Minibinder variants against ATP synthase subunit delta

The starting design is a helical minibinder of 82 residues, set against helices and an intervening loop of ATP synthase subunit delta from Lawsonia intracellularis. All structures and binding effects described here are computed predictions, not measurements.

Target sequence: MIGDIIAQRYAQALFDLGKEQSLHEVELYDTALSQIEELLMTSNELTYFLHAPIFTIYEKQGVLLKLLELIDAAQPIKNFCLLLAEKERLPLLTQIINSFKVLLDNAKNIVHGQLITAITLDEKKQSELLISLEKQTNRKLELLFQVNPDILGGIVLHIGDKVFDASLRTQLECIRNTIKKGETNHAY

Starting binder sequence: SMEGLSPKEKKELYKKRVKQLKKEYEQFKKEHPEFKEGLDEFVETGNPKKFKKLLKKYKKMGTPMALLVYRMYMDIIEKLQN

This is the structural model for those sequences.
């Protein structure tokens, strides 16, 4: 639904804002959003008030500020909720909260794995490679570094049940198999 | 009554009823300028006493919009006070 896409955009924006500060900041946002959701789940009238197009943006924002003060919400959460009211997106709040929880759960997952290289890497190079892989995967990685000269070069990354094989050994075997089948040299 | 209507007809009837309620609410606020002052005071100070008294006057009026305003805001006050 179009509403799910819009909700994902709002959730991503708030997540990115908190992530610029810290993962702990994102956790504080999740706590605040969960408290708001809990209050709405216990009051049909408050939920109707915030969702229905009958009440003005000004009235909704006034009540919403009181709710946010009650839960001692951080200023970024206050600004976010007032923006939702201004844009008439409060009916999407549950969807936004759910999308935000998924983003936070993904960010909290430490991914364990193995990184295989053809040669020994010193600690500095290991750290640089880890940082690069964490940027590419957008996850915190705990990697066991191993050396296997038989890969000839490049890397092999094992994460859970997934294998990302960018070794020279595999590239050469791909070329060899292409030649044996009589296919073009660039059929990968 | 929504019985016997297609999904499209039900949606249009709902939209019409919401537009009517919005018009009635805006008219209610024009007829009762003290409502905004009461709500603003509650929001600014957190003290619901004056606003509650005002809402109880609306309950005594008994019109559908006055009862809606009473029910909505009284519940909101109770949730925001604990």
């Amino acid at each position: 639904m179009i509403g799910d896409i819009i909700a994902q955009r709002y959730a991503q924006a708030l997540f990115d804002l908190g992530k610029e500060q810290s993962l702990h900041e994102v956790e504080l946002y999740d706590t605040a959003l969960s408290q708001i959701e809990e209050l709405l789940m216990t009051s049909n009238e408050l939920t109707y008030f915030l969702h229905a197009p009958i009440f003005t943006i000004y009235e909704k924002q006034g009540v919403l500020l009181k709710l946010l003060e009650l839960i001692d919400a951080a200023q970024p959460i206050k600004n976010f909720c007032l923006l939702l009211a201004e844009k008439e997106r409060l009916p999407l709040l549950t969807q936004i909260i759910n999308s935000f929880k998924v983003l936070l759960d993904n960010a909290k997952n430490i991914v364990h794995g193995q990184l295989i290289t053809a040669i020994t890497l010193d600690e500095k190079k290991q750290s640089e490679l880890l940082i690069s892989l964490e940027k590419q995967t957008n996850r915190k990685l705990e990697l066991l570094f191993q050396v296997n000269p038989d890969i000839l070069g490049g890397i092999v990354l094992h994460i859970g049940d997934k294998v990302f094989d960018a070794s020279l050994r595999t590239q050469l075997e791909c070329i060899r198999n292409t030649i044996k089948k009589g296919e073009t040299n660039h059929a990968y | 009554s929504m019985e016997g209507l297609s999904p499209k007809e039900k949606k249009e009837l709902y939209k019409k009823r919401v537009k009517q309620l919005k018009k009635e609410y805006e008219q209610f606020k024009k007829e009762h300028p003290e409502f905004k002052e009461g709500l603003d005071e509650f929001v600014e100070t957190g003290n619901p006493k004056k606003f509650k008294k005002l809402l109880k006057k609306y309950k005594k009026m008994g019109t559908p919009m006055a009862l809606l305003v009473y029910r909505m805001y009284m519940d909101i006050i109770e949730k925001l006070q604990n």

Binder helix 1 lies along the target loop, with Val18 against target Pro53 and with Leu21, Lys22 and Tyr25 around target Ile54. Target Glu59 takes a hydrogen bond from binder Tyr25 and forms a salt bridge with binder Lys29. On binder helix 2, Leu39, Asp40 and Val43 meet target Tyr58, Glu59, Gly62 and Lys66. Binder helix 4, from Arg71 to Leu80, covers a largely hydrophobic target patch of Leu46, Tyr48, Phe49, Val63 and Leu67, along with the polar Ser43, Glu45 and Lys66.

The p.Leu80Trp variant, set against the running best (at this point the starting design), is predicted to be a far weaker binder. Leu80, on binder helix 4, rests against target Lys66 and Leu67. Tryptophan keeps Lys66 but exchanges Leu67 for target Val63 and Leu70. Farther away, binder Leu21 and Tyr25 leave target Ile54, and binder Leu39 leaves target Glu59, suggesting that the large ring shifts the whole binder. Leucine stays.

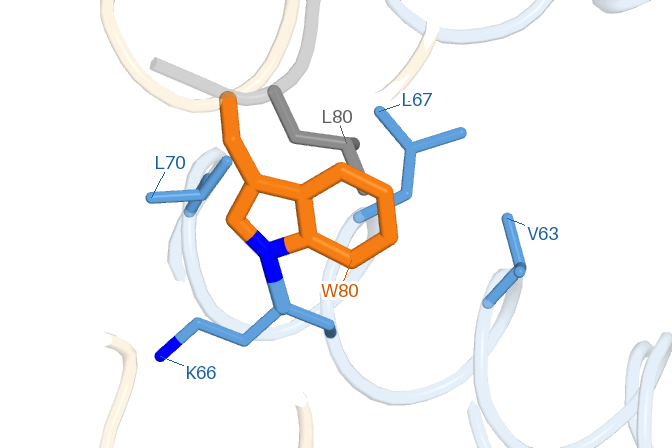
The p.Leu80Trp site, with the old side chain in gray, the new one in orange and target Val63, Lys66, Leu67 and Leu70 in blue. In every panel, a dashed line is a polar contact in that particular model; a bond that most other predictions lack is treated as absent in the text.

Predicted affinity annotation (p.Gly46Arg): decline from the running best. Gly46 sits in a binder loop and only grazes target Lys66, whereas arginine lies against it. Some packing appears elsewhere, but binder Leu39 and Asp40 lose their hold on target Glu59 and Tyr58. A positive charge beside a lysine, or the loss of glycine's backbone freedom, may unsettle helix 2. The edit is dropped.

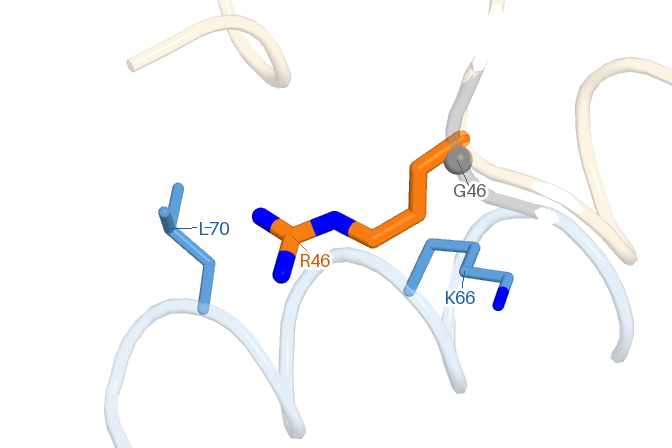
The p.Gly46Arg site with target Lys66 and Leu70.

One would expect the p.Leu21Trp variant, compared with the running best, to bind the target much more weakly. Both side chains reach from binder helix 1 to target Ile54, so the extra bulk finds no new partner. Binder Asp40 also loses its hydrogen bond and packing with target Tyr58. The space probably fits leucine too closely to admit an indole ring, and leucine is kept.

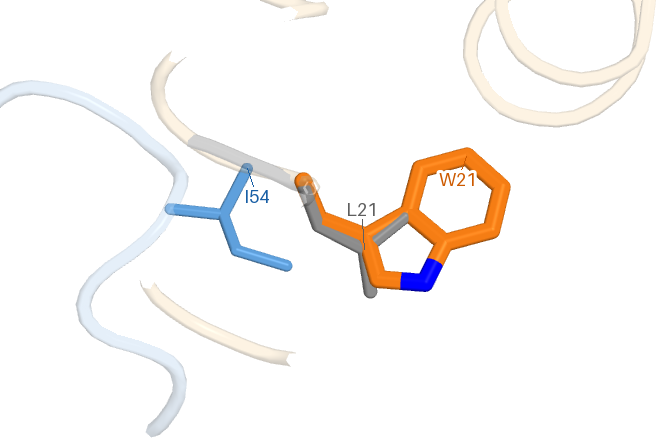
The p.Leu21Trp site with target Ile54.

The p.Leu21Phe variant, set against the running best, is modelled as a far weaker binder. No reliable bound arrangement emerges, so nothing can be said of what replaces the leucine contact with target Ile54. Taken with the tryptophan result, this suggests that binder position 21 accommodates a branched aliphatic side chain better than a rigid ring. Leucine again stays.

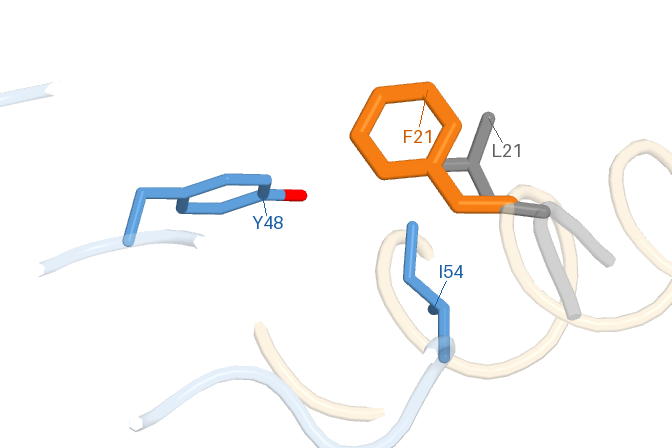
The p.Leu21Phe site with target Tyr48 and Ile54.

Computed affinity annotation (p.Met72Asn): steep decline from the running best. Met72, on binder helix 4, lies across target Glu45 and Tyr48. Asparagine keeps Tyr48 and meets target Phe55 but gives up Glu45. Although other contacts form, binder Tyr25 slips off target Ile54. A short polar amide is probably a poor substitute for a flexible nonpolar chain among aromatic rings. Methionine is retained.

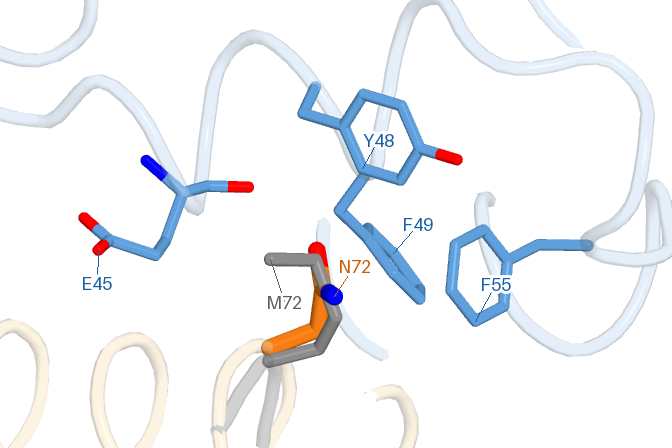
The p.Met72Asn site with target Glu45, Tyr48, Phe49 and Phe55.

One would expect the p.Tyr73Phe variant to bind the target more tightly than the running best. This ring on binder helix 4 stays against target Phe49 and now also meets target Phe55, though binder Asp40 and Ile76 lose packing with target Tyr58 and Val63, respectively. The edit removes only a hydroxyl, which is presumably costly to bury in so nonpolar a spot. This design becomes the running best.

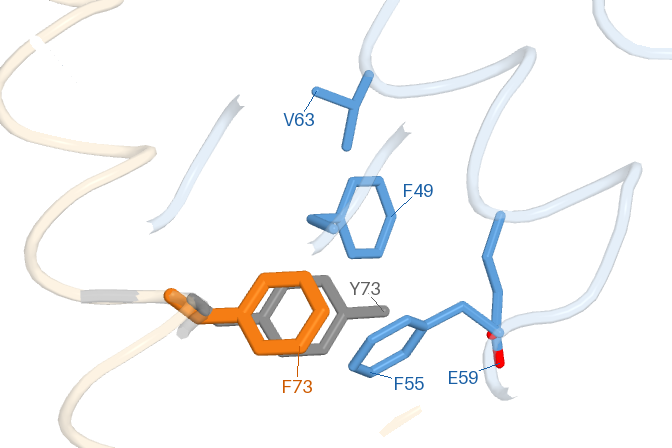
The p.Tyr73Phe site with target Phe49, Phe55, Glu59 and Val63.

The p.Arg71His variant, set against the running best, is a weaker binder in the prediction. Arg71, on binder helix 4, forms a salt bridge with target Glu45 in the starting design, but in the running best it only brushes that residue, as does histidine. Binder Asp40 even regains packing with target Tyr58, so the contacts do not explain the decline. Loss of longer-range charge attraction is one possibility. Arginine stays.

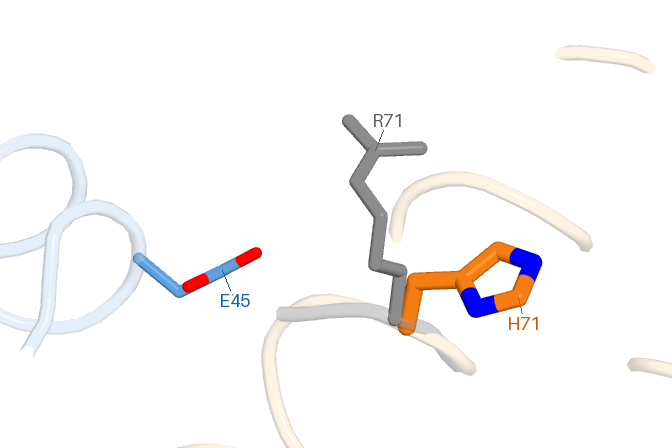
The p.Arg71His site with target Glu45.

Predicted affinity annotation (p.Tyr25His): large decline from the running best. Tyr25, on binder helix 1, touches target Ile54, Phe55 and Glu59 and hydrogen-bonds to the glutamate. The histidine variant cannot be placed on the target with confidence. Its smaller, more polar ring is probably unable both to cover the hydrophobic loop and to reach the carboxylate. Tyrosine is kept.

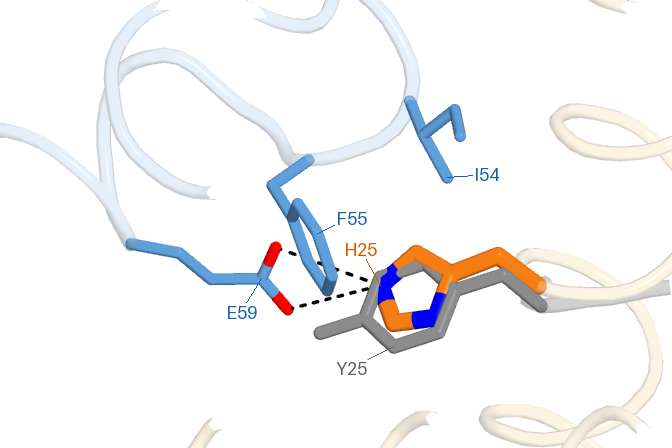
The p.Tyr25His site with target Ile54, Phe55 and Glu59.

One would expect the p.Met72Lys variant, compared with the running best, to bind far more weakly. Binder Met72 here contacts target Glu45, Tyr48 and Phe49, while the lysine variant yields no dependable complex. Lysine could in principle pair with the glutamate, but its charge would likely be partly buried beside the rings. As with asparagine, polarity seems unwelcome, and methionine stays.

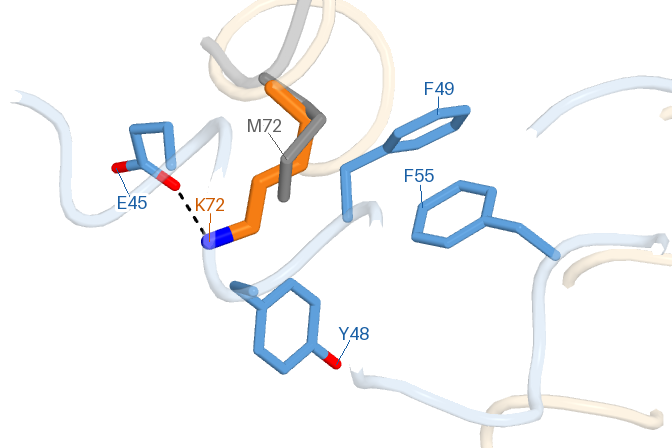
The p.Met72Lys site with target Glu45, Tyr48, Phe49 and Phe55.

The p.Asp75Lys variant, set against the running best, is predicted to be a stronger binder. Asp75, on binder helix 4, hydrogen-bonds to target Ser43 but holds a negative charge next to target Glu45. Lysine gives up that bond and lies against the glutamate with a complementary charge, a likely source of the gain even though no salt bridge appears. Binder Lys79 also gains contact with target Leu39 and a hydrogen bond to target Thr42. The edit is carried forward with p.Tyr73Phe.

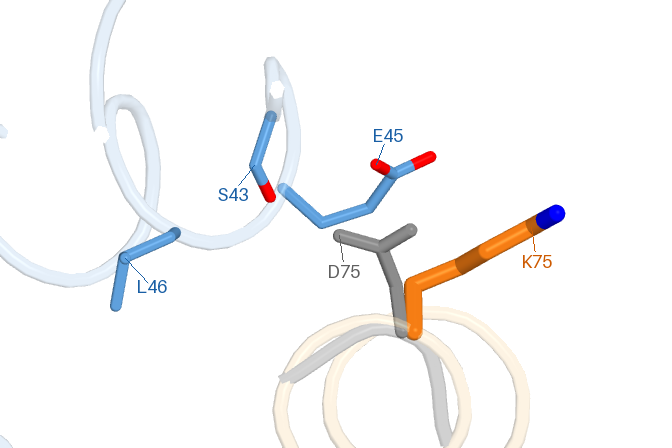
The p.Asp75Lys site with target Ser43, Glu45 and Leu46.

Modelled affinity annotation (p.Lys36Val): no real departure from the running best. Lys36, on binder helix 2, only skims target Tyr58, and valine makes no consistent contact with the target. The position seems too peripheral for this change in charge and length to matter. The edit is not kept.

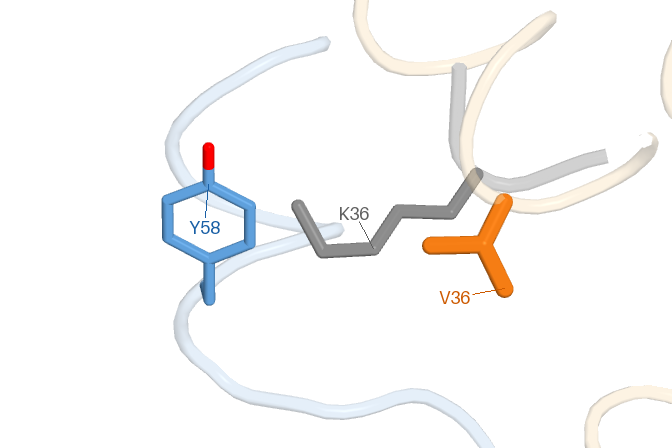
The p.Lys36Val site with target Tyr58.

One would expect the p.Val43Trp variant to bind much more weakly than the running best. Val43, on binder helix 2, sits over target Gly62 and makes a backbone hydrogen bond with target Lys66. Tryptophan keeps both and spreads onto target Tyr58, Val63 and Lys66, but binder Leu39, Ile76 and Lys79 lose packing with target Glu59, Leu46 and Thr42, respectively. A glycine lets helices approach closely, and a bulky ring there may wedge them apart. Valine stays.

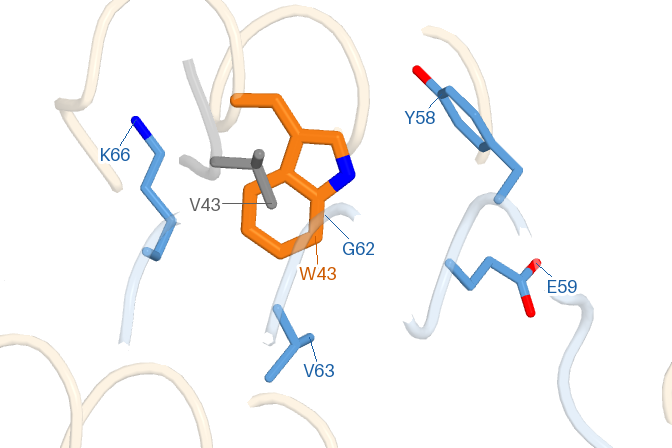
The p.Val43Trp site with target Tyr58, Glu59, Gly62, Val63 and Lys66.

The p.Val18Leu variant, set against the running best, is computed to be a roughly equivalent binder. Val18, on binder helix 1, touches target Pro53, and leucine extends to target Ile54 as well. Other binder residues already surround that isoleucine, which may be why the added contact counts for little. The running best is unchanged.

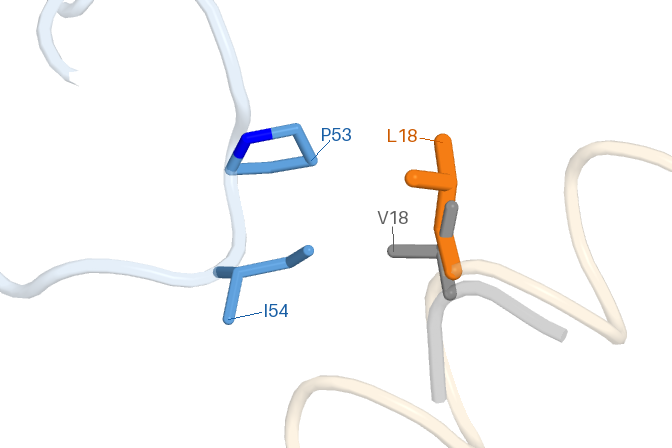
The p.Val18Leu site with target Pro53 and Ile54.

Predicted affinity annotation (p.Leu68Phe): slight improvement over the running best. Leu68, on binder helix 4, has no lasting contact with the target, whereas phenylalanine reaches target Tyr48 and Phe55. Binder Phe73 also renews its contact with Phe55. The new ring appears to extend the aromatic cluster shared by the two proteins, and the edit is carried forward.

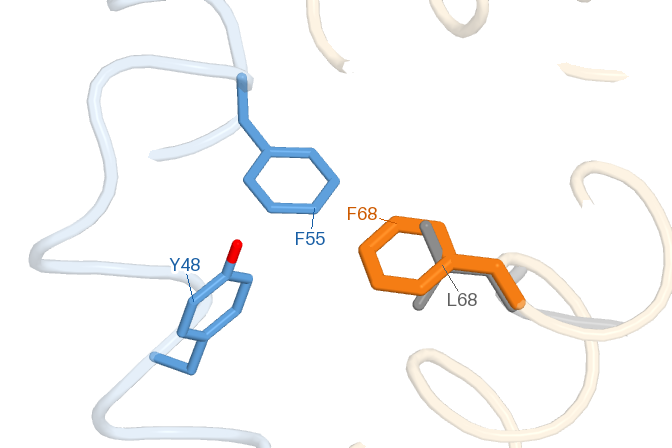
The p.Leu68Phe site with target Tyr48 and Phe55.

One would expect the p.Val18Glu variant to bind about as tightly as the running best. Glutamate rests on target Pro53 as valine does, and the backbone hydrogen bond between binder Val43 and target Lys66 disappears at no evident cost. Since both leucine and glutamate are tolerated, binder position 18 is probably partly open to solvent. Valine is retained.

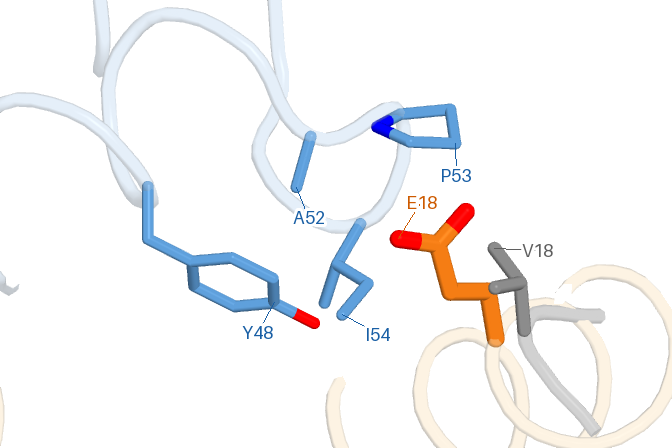
The p.Val18Glu site with target Tyr48, Ala52, Pro53 and Ile54.

The p.Glu26Phe variant, set against the running best, is predicted to be an essentially equivalent binder. Glu26, on binder helix 1, lies at the fringe of target Ile54 and Thr56, and phenylalanine finds no stable partner. Binder Asn82 picks up target Leu70 while binder Leu80 leaves target Lys66. A ring that does not engage the target seems to offer nothing, and the edit is set aside.

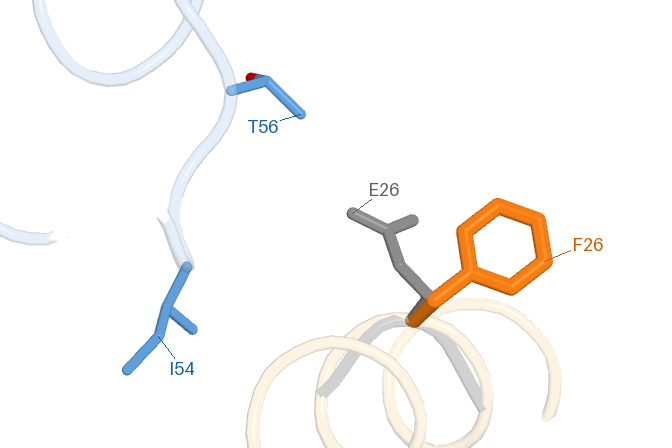
The p.Glu26Phe site with target Ile54 and Thr56.

Computed affinity annotation (p.Lys22Val): large decline from the running best. Both side chains contact target Ile54 from binder helix 1. With valine, binder Phe68 reaches that isoleucine but binder Tyr25 loses it, and target Lys66 gains contact with binder Phe42 while losing its backbone hydrogen bond with binder Val43. These exchanges do not fully explain so large an effect. Valine, short and less suited to helices, may disturb the fit of helix 1 against the loop. Lysine stays.

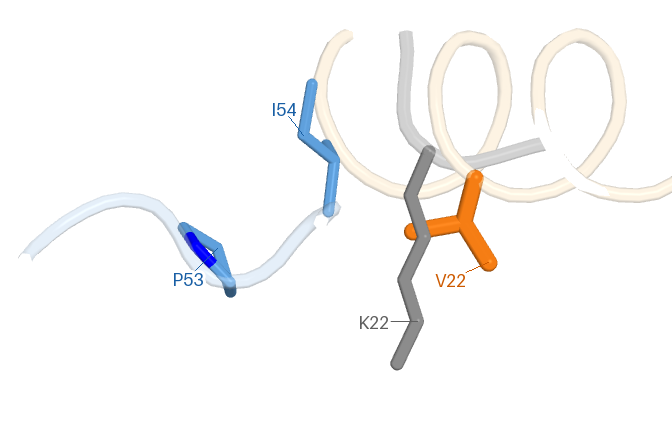
The p.Lys22Val site with target Pro53 and Ile54.

One would expect the p.Leu39Phe variant, compared with the running best, to bind slightly more tightly. Leu39, on binder helix 2, touches only target Glu59. Phenylalanine keeps that contact and adds target Tyr58 and Val63, and binder Ile76 returns to Val63. The flat ring seems to fill available space without displacing its neighbors. The edit is kept.

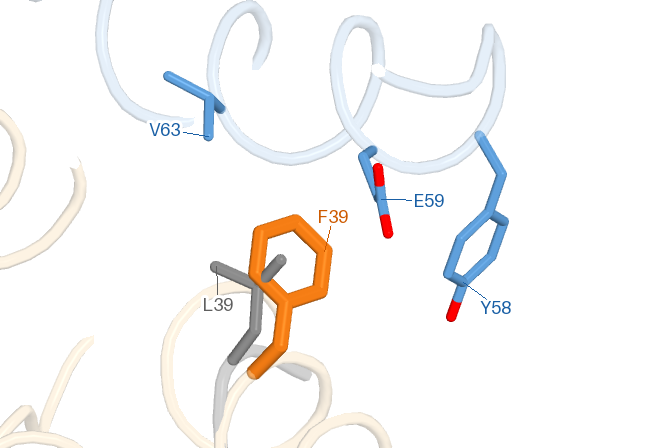
The binder's p.Leu39Phe site with target Tyr58, Glu59 and Val63.

The best design overall is p.Leu39Phe + p.Leu68Phe + p.Tyr73Phe + p.Asp75Lys. It is predicted to bind far better than the starting design, and its interface is modelled with confidence.

Final binder sequence: SMEGLSPKEKKELYKKRVKQLKKEYEQFKKEHPEFKEGFDEFVETGNPKKFKKLLKKYKKMGTPMALFVYRMFMKIIEKLQN

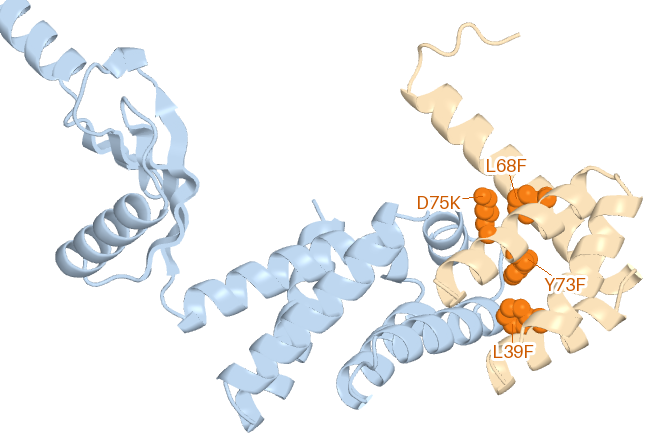
The whole final complex, with the target in pale blue, the binder in pale orange and the side chains that differ from the start as orange spheres.

The predictions favor a binder that meets target Tyr48, Phe49 and Phe55 with nonpolar side chains: phenylalanine at binder positions 68 and 73, and methionine at 72. Near target Glu45 they favor positive charge, supplied by binder Arg71 and Lys75. Around target Ile54 they favor keeping binder Leu21, Lys22 and Tyr25, with the tyrosine also hydrogen-bonded to target Glu59. Along the target helix from Tyr58 to Leu67, they modestly prefer phenylalanine at binder position 39, while binder Val43 and Leu80 fare much better than their tryptophan replacements.

The predictions disfavor aromatic bulk at binder positions 21, 43 and 80, polar or charged residues at 72, histidine at 25 or 71, valine at 22 and arginine in place of binder Gly46. They are indifferent to the edits tried at binder positions 18, 26 and 36. A larger side chain is favored where it reaches open target surface and leaves the rest of the interface in place.